Fitting a nanobody to an archaeal small heat shock protein

An exposed β-strand offers backbone hydrogen bonds, but a partner can use them only if its side chains also fit the surrounding surface. The target here, a putative small heat shock protein from Euryarchaeota, posed this problem at a site where strands bearing nonpolar side chains lay beside an acidic loop.

Target sequence: MAALRVAPYVCAYSDENEENLHIEIELPGVDKKDITFKMQETSFSIDAARGDVRYVGTYAIGCPVDPDRAKATFRNGLLAVDVPYIQPAAEEVKQIPIAE

Starting nanobody (VHH) sequence: EVQLVESGGGVVQPGGSLRLSCAASGFTSSIHEMYWYRQAAGIERELIAYIYGNGTTGYVDSVKGRFTISRDNSENTMYLQMNSLRAEDTGLYYCARGTRFIARGNRLEPILDHWGQGTLVTVSS

The predicted pose of the binder on its target:
Amino acid sequence: MAALRVAPYVCAYSDENEENLHIEIELPGVDKKDITFKMQETSFSIDAARGDVRYVGTYAIGCPVDPDRAKATFRNGLLAVDVPYIQPAAEEVKQIPIAE
Amino acid sequence: EVQLVESGGGVVQPGGSLRLSCAASGFTSSIHEMYWYRQAAGIERELIAYIYGNGTTGYVDSVKGRFTISRDNSENTMYLQMNSLRAEDTGLYYCARGTRFIARGNRLEPILDHWGQGTLVTVSS
Repeated sequence: MAALRVAPYVCAYSDENEENLHIEIELPGVDKKDITFKMQETSFSIDAARGDVRYVGTYAIGCPVDPDRAKATFRNGLLAVDVPYIQPAAEEVKQIPIAE
Repeated sequence: EVQLVESGGGVVQPGGSLRLSCAASGFTSSIHEMYWYRQAAGIERELIAYIYGNGTTGYVDSVKGRFTISRDNSENTMYLQMNSLRAEDTGLYYCARGTRFIARGNRLEPILDHWGQGTLVTVSS
């Protein structure tokens, strides 16, 4: 029997210094062990089941983030994720070898 | 207090160019996410371009290749260079900022809570 698939309520905001994205996903009644959260530079996905309900969603992020530095906590049915935005890489400066 | 002030609008012939500015003040940090919207008579405001803190930009199809969004963080100013203007580009142009997002469909969409007063662009033949 397939669980009822539901899109969770998701909101986000940039912190006061606009260095990090803070994401909140409402997962009422879900146990932490049943949460799968995945993140890429420009997207994240959630898959979390409880009983007859499965919260599922994949969401694009406009400004790229660094998933290697993401931190997630879950409390009182709320998954909270903090992740830094990626800063643009500076152009490389190369020293050009002088031929003999 | 937070203020956004647009300027640079005017009257121009089809095929002409204008450069709009959006000066931001009252923010304690760098501009991160900024948006240009336009509103023609009898139509709701529509998004036309955006720029994010990392320099990522985007445009709606109707302006791609003609409009270029940019910014100068040292002056807290965003720009919209509009080339090859057409009669349908006539309207009131707004800049906007939001730091909050909500998921709609398959993406995080901004909740825009700071708007400028608008600058009028008229493209007349």

All structures and effects on binding described here were predicted by computation, not measured. Residues are numbered sequentially along each chain, without an antibody numbering scheme, and every substitution is in the binder.

At the start, the binder's third complementarity-determining region (CDR3) paired its backbone with target V10, A12, S14 and A60. CDR1 lay against target N17 and E18, and CDR2 against target G62, C63 and P64. Each trial was compared with the parent sequence, meaning the best design up to that point.

Trial 1. E33Q replaced a CDR1 glutamate that had no steady contact with the target. The substitution was predicted to be advantageous and was carried forward. Q33 hydrogen-bonded to target S14 and Y85, and touched target E18 while bonding to it through the binder's backbone. Binder Y50 and N54 also gained hydrogen bonds. The amide probably helped by supplying a hydrogen-bond donor and removing a negative charge beside the acidic loop.

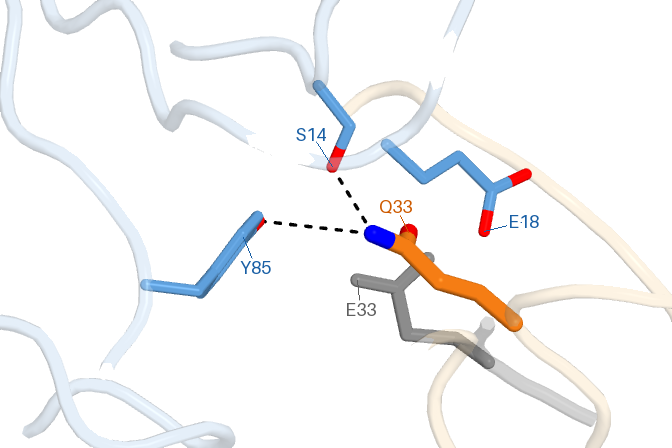
E33Q is shown with target S14, E18 and Y85, with the old side chain in gray, the new one in orange and target residues in blue. Only one of the repeated predictions is pictured each time, with dashes for its possible hydrogen bonds; the description keeps to bonds found in a majority of the models.

Trial 2. Y52I/N106V changed a CDR2 tyrosine resting against target C63 and Y85, and a CDR3 asparagine whose backbone paired with target A60. The variant was expected to be a much weaker binder. It could not be placed reliably on the target. Loss of the aromatic packing was a plausible cause, but the trial did not separate the two substitutions.

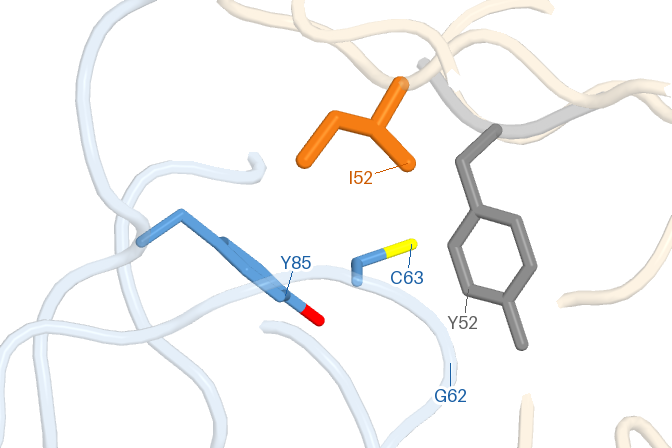
Y52I is shown with target G62, C63 and Y85.

Trial 3. In CDR2, T56I removed the hydroxyl of a threonine that touched target C63. This was predicted to be tolerated, without benefit, and the parent sequence stood. Isoleucine made the same contact, so its extra nonpolar surface apparently found little more to cover.

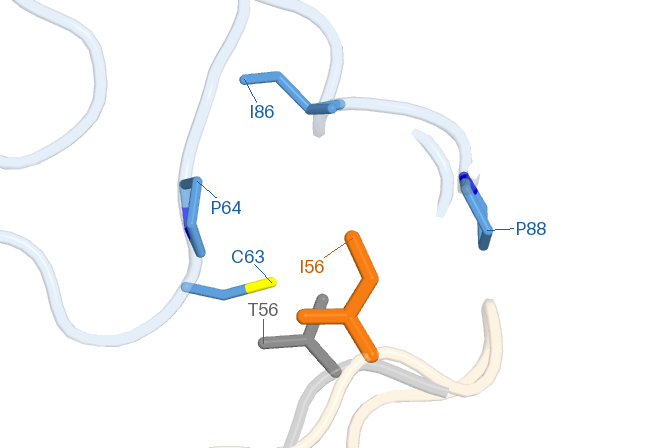
T56I is shown with target C63, P64, I86 and P88.

Trial 4. R107H exchanged a CDR3 arginine lying against target A60 for histidine. Predicted binding was essentially unchanged, and arginine was kept. Histidine only grazed target Y59 and A60, while binder T56 picked up a contact with target P64. The arginine's packing and charge therefore seemed dispensable.

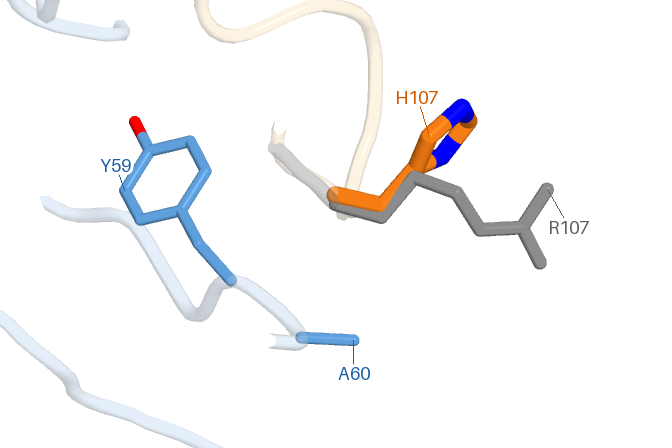
R107H is shown beside target Y59 and A60.

Trial 5. F101L/R107K altered that arginine along with a CDR3 phenylalanine, which paired its backbone with target A12 and packed against A12 and L21. Together they were predicted to be severely damaging. L101 held on to A12 but no longer reached L21, and K107 scarcely met the target. Hydrogen bonds from binder N54 to target I86 and from binder T99 to target S14 also disappeared. Since position 107 had accepted histidine, the missing ring was the likelier cause, although it was not tested alone.

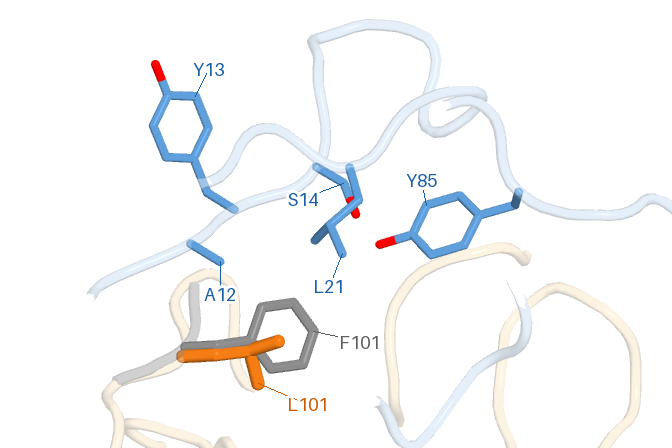
F101L is shown with target A12, Y13, S14, L21 and Y85.

Trial 6. N106V/L108W changed two CDR3 residues whose backbones bonded to target A60; the leucine also touched target F44. A far weaker binder was expected, and no dependable model of the complex emerged. Tryptophan may have been too large for the leucine's space, though a contribution from valine could not be excluded.

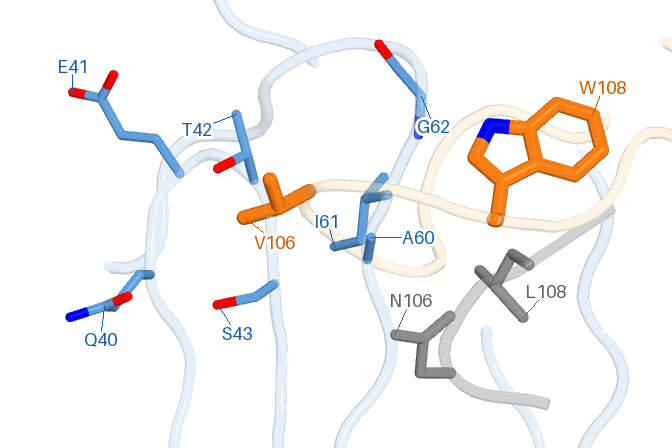
N106V/L108W is overlaid on the parent's pose, near target Q40 to S43 and A60 to G62.

Trial 7. H32R replaced a CDR1 histidine that lay against target E18 and hydrogen-bonded to it. The variant was expected to be a stronger binder and became the parent sequence. R32 bonded to the backbone of target N17, while binder Q33 stopped packing against E18. No salt bridge appeared, but a positive charge near the acidic loop may have added longer-range attraction.

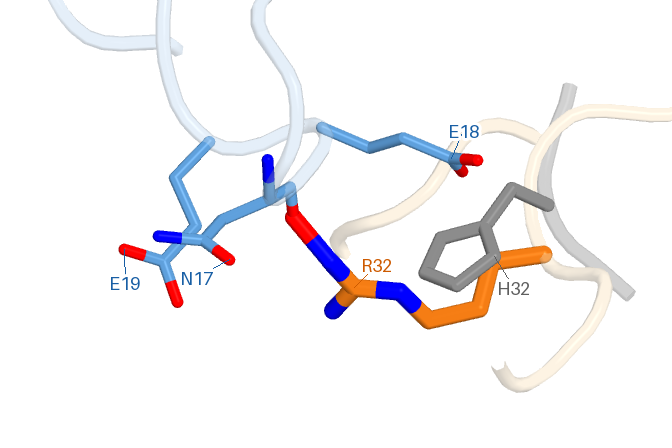
H32R is shown with target N17, E18 and E19.

Trial 8. A103H enlarged a CDR3 alanine that paired its backbone with target V10 and nestled against V10 and Y59. The change was predicted to be very harmful. Histidine touched both residues as well as target Y9, and still bonded to the V10 backbone, but the pairing between the two backbones was gone. Its bulk probably pushed the strands out of alignment.

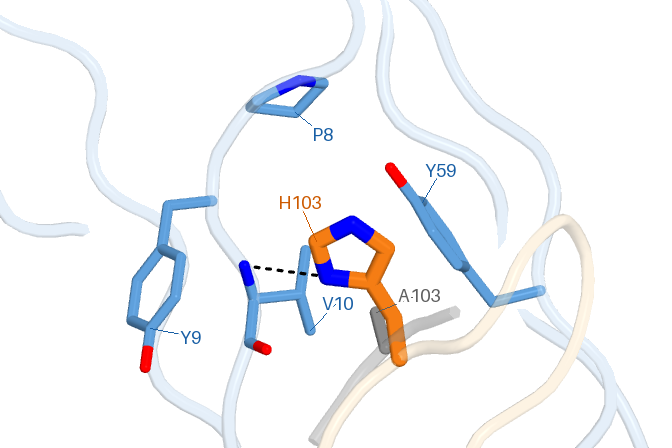
A103H is shown among target P8, Y9, V10 and Y59.

Trial 9. G53R/N106W replaced a CDR2 glycine that just brushed target E18 and the asparagine paired with target A60. The combination was predicted to be damaging. R53 formed a salt bridge with target E91 and W106 preserved the backbone bond, so the contacts did not explain the loss.

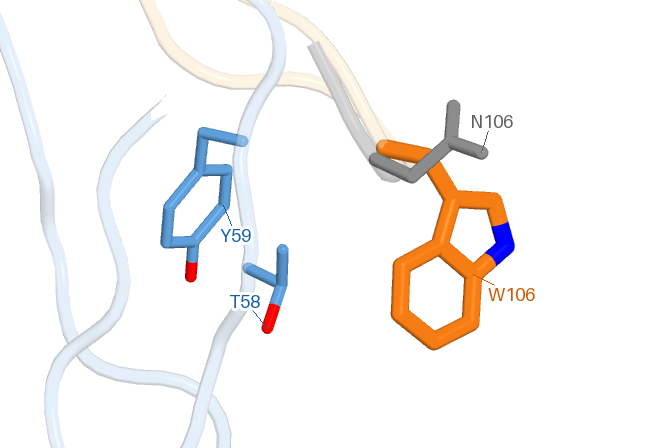
N106W is shown with target T58 and Y59.

Trial 10. R32Y put tyrosine in place of the arginine bonded to the backbone of target N17. The result was expected to be a much weaker binder. Tyrosine lost that bond and hardly reached target E18, although binder Q33 gained a hydrogen bond there. A neutral, rigid ring apparently could not stand in for a flexible cation.

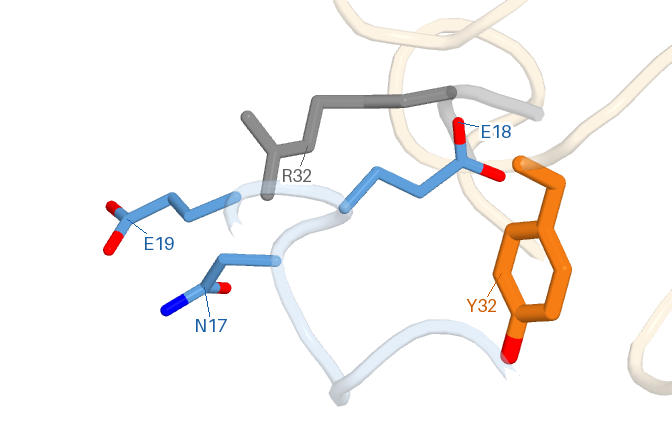
R32Y is shown with target N17, E18 and E19.

Trial 11. T56S trimmed a methyl group from the threonine touching target C63. It was predicted to be harmless but offered no advantage, and was not retained. Serine gave up the packing and bonded to the backbone of target I86, perhaps an even exchange.

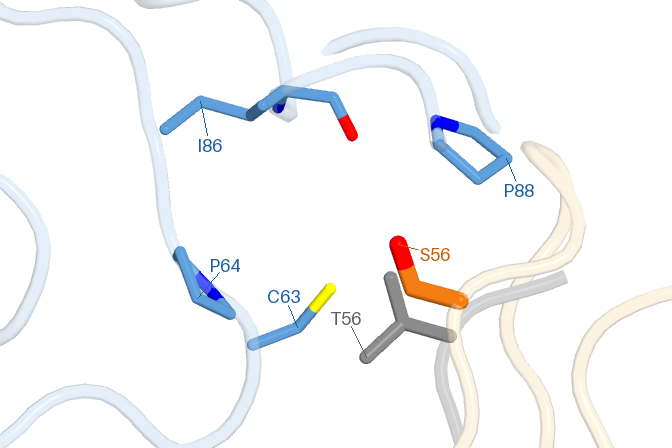
T56S is shown with target C63, P64, I86 and P88.

Trial 12. In CDR3, I102Y replaced an isoleucine that leaned on target Y9. Tyrosine was predicted to be tolerated, leaving the parent sequence in place. It made only glancing contact with target V10, and binder N54 lost its packing against target P88. The Y9 contact thus appeared to contribute little.

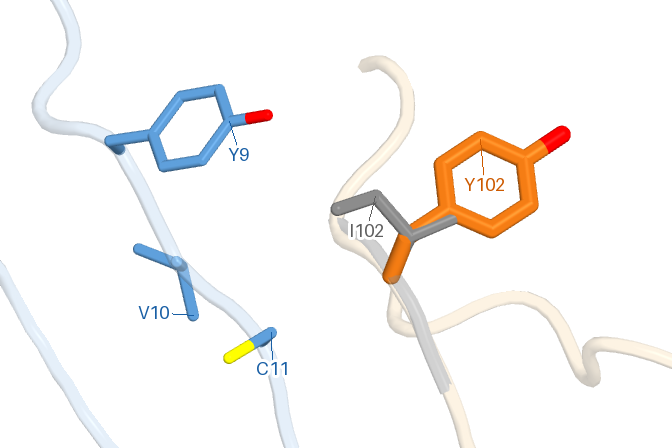
I102Y is shown alongside target Y9, V10 and C11.

Trial 13. R32L exchanged the arginine bonded to target N17 for an aliphatic residue. This was predicted to be harmful. Leucine settled against target E18 but supplied neither the hydrogen bond nor the charge. Histidine, tyrosine and leucine had all fallen short of arginine, consistent with a preference for a long, positively charged donor.

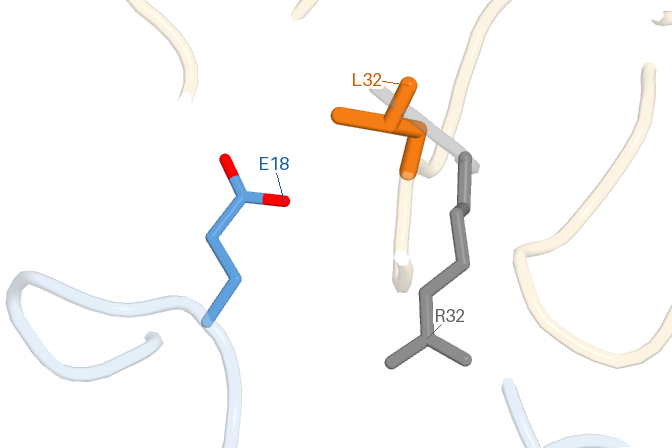
R32L is shown beside target E18, with the parent overlaid on the variant's pose.

Trial 14. F101V shortened the phenylalanine that paired with target A12 and, in this parent sequence, packed against target A12, Y13 and L21. On its own, the substitution was predicted to be highly damaging. No reliable bound arrangement was found. As with leucine in trial 5, the smaller side chain probably could not fill the space occupied by the ring.

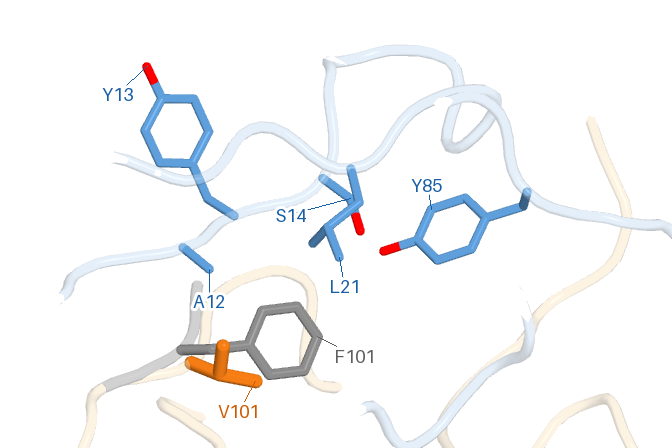
F101V is shown with target A12, Y13, S14, L21 and Y85.

Trial 15. N54D/F101I changed the same phenylalanine and a CDR2 asparagine that bonded to the backbone of target I86 and touched P88. The variant was expected to be a far weaker binder, and its position on the target was uncertain. Removing the ring may have been enough to account for this, but aspartate also removed a hydrogen-bond donor and added negative charge.

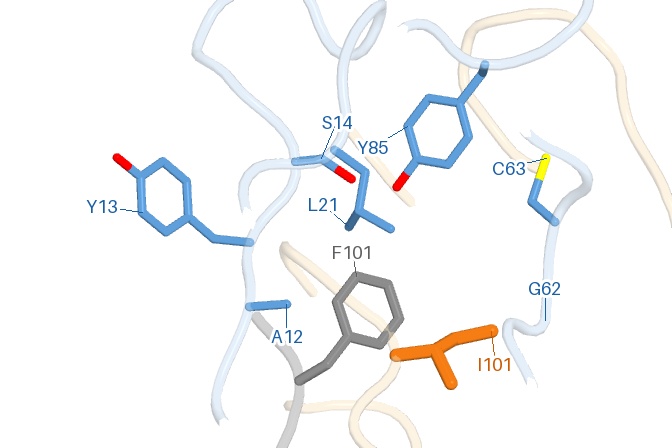
F101I is overlaid on the parent's pose, among target residues including A12, Y13, L21 and Y85.

Trial 16. T99R/L112P altered two CDR3 residues. The threonine touched target S14 and paired with its backbone, whereas the leucine had no persistent target contact. The pair was predicted to be helpful, and both entered the parent sequence. R99 kept the pairing, added hydrogen bonds to the backbones of target S14 and D15, and lay along S14, D15 and E18. P112 made no steady contact, and binder Y50 gained packing against target G62. Arginine's fit to the acidic loop offered the readiest explanation, but proline might also have helped by stiffening CDR3.

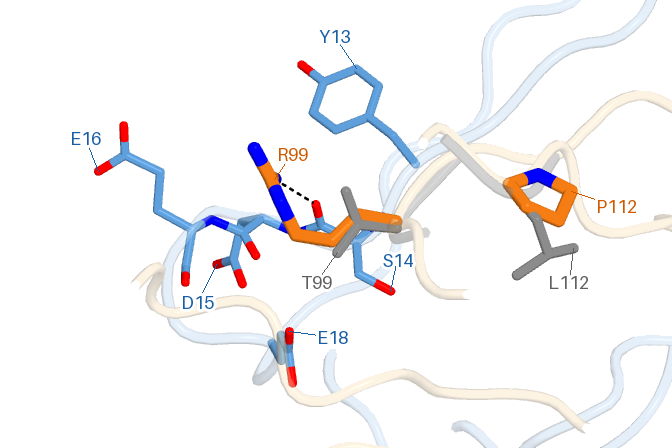
T99R/L112P is shown with target Y13, S14, D15, E16 and E18.

Trial 17. N54W/R99G replaced the asparagine contacting target I86 and P88 and the arginine lying along the acidic loop. A weaker binder was expected. W54 touched target E18, Q87 and P88 but lacked the I86 bond, and G99 kept only the backbone pairing with target S14. Binder F101 lost contact with target Y13. The missing hydrogen bonds probably outweighed gains that included a salt bridge from binder R32 to target E18, though neither substitution could be blamed alone.

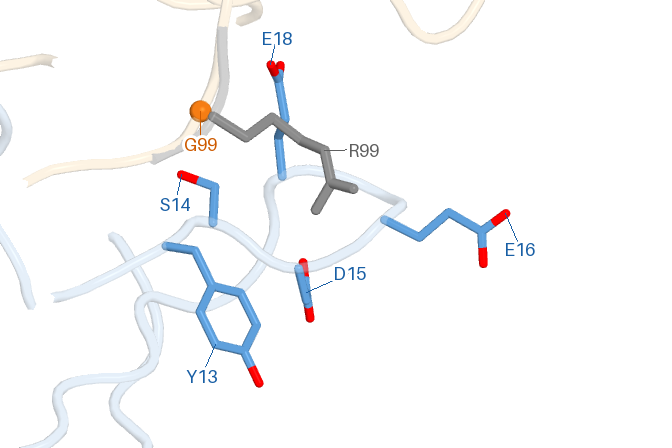
R99G is shown with target Y13, S14, D15, E16 and E18.

Trial 18. G53P introduced proline at the glycine that had only marginal contact with target E18. The substitution was predicted to be neutral and was not carried forward. Proline packed against E18, suggesting that this turn could accept a rigid residue but gained little from the contact.

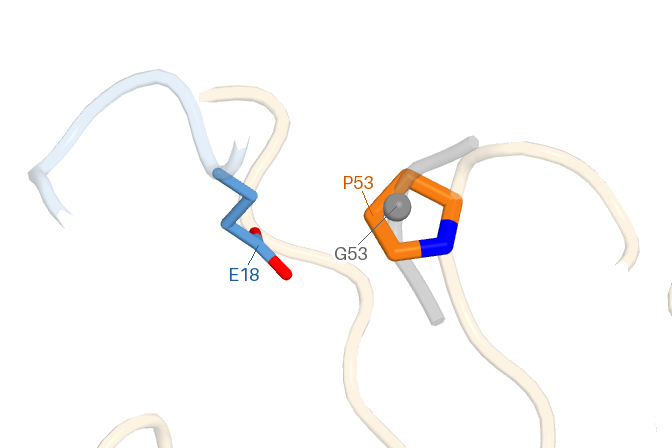
G53P is shown beside target E18.

Trial 19. Y50W/N106V changed a CDR2 tyrosine that touched target G62 and bonded to its backbone, along with the asparagine paired with target A60. The pair was predicted to be harmless, and the parent sequence was kept. W50 bonded to G62 without the packing, and V106 maintained the backbone pairing. Valine's acceptance here pointed toward Y52I and L108W as the main liabilities in trials 2 and 6, although the parent sequence had since changed.

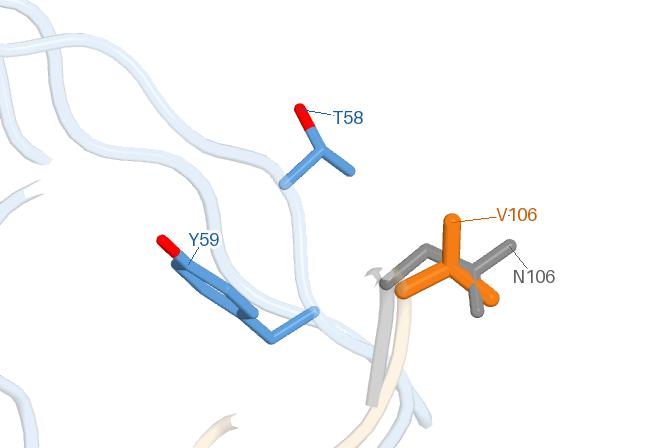
N106V is shown with target T58 and Y59.

The best design came from trial 16 and carried H32R/E33Q/T99R/L112P. It was expected to be a much stronger binder than the starting nanobody, and its interface was modelled with confidence.

Final sequence: EVQLVESGGGVVQPGGSLRLSCAASGFTSSIRQMYWYRQAAGIERELIAYIYGNGTTGYVDSVKGRFTISRDNSENTMYLQMNSLRAEDTGLYYCARGRRFIARGNRLEPIPDHWGQGTLVTVSS

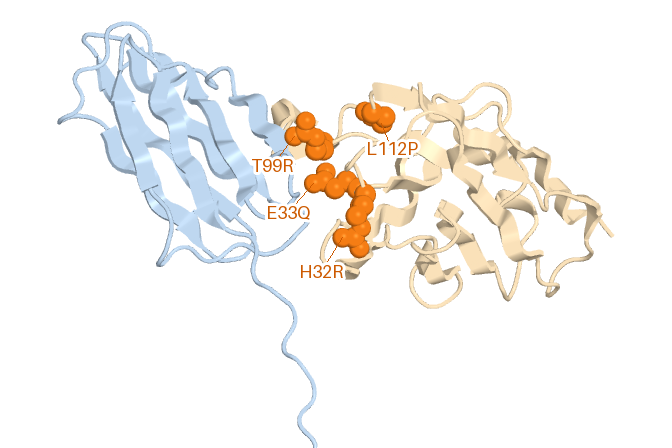
The final complex is shown with the target in pale blue, the binder in pale orange and side chains that differ from the start as orange spheres.

The predictions favored a binder whose CDR3 backbone, at positions 99, 101, 103, 106 and 108, paired with target S14, A12, V10 and A60. That pairing was best supported by phenylalanine at 101, reaching target L21, a small alanine at 103, and probably leucine at 108, against target F44. Beside the acidic loop, they favored neutral or positive hydrogen-bond donors: glutamine at 33, arginine at 32, and arginine at 99, which was introduced together with proline at 112. In CDR2, tyrosine at 52 and asparagine at 54 appeared worth keeping, although the evidence came from paired substitutions.

Binder positions 50, 53, 56, 102, 106 and 107 each accepted at least one alternative without predicted gain. The features to avoid were a smaller aliphatic residue at 101, added bulk at 103 and probably 108, an acidic residue at 33, and a hydrophobic or aromatic replacement for arginine at 32.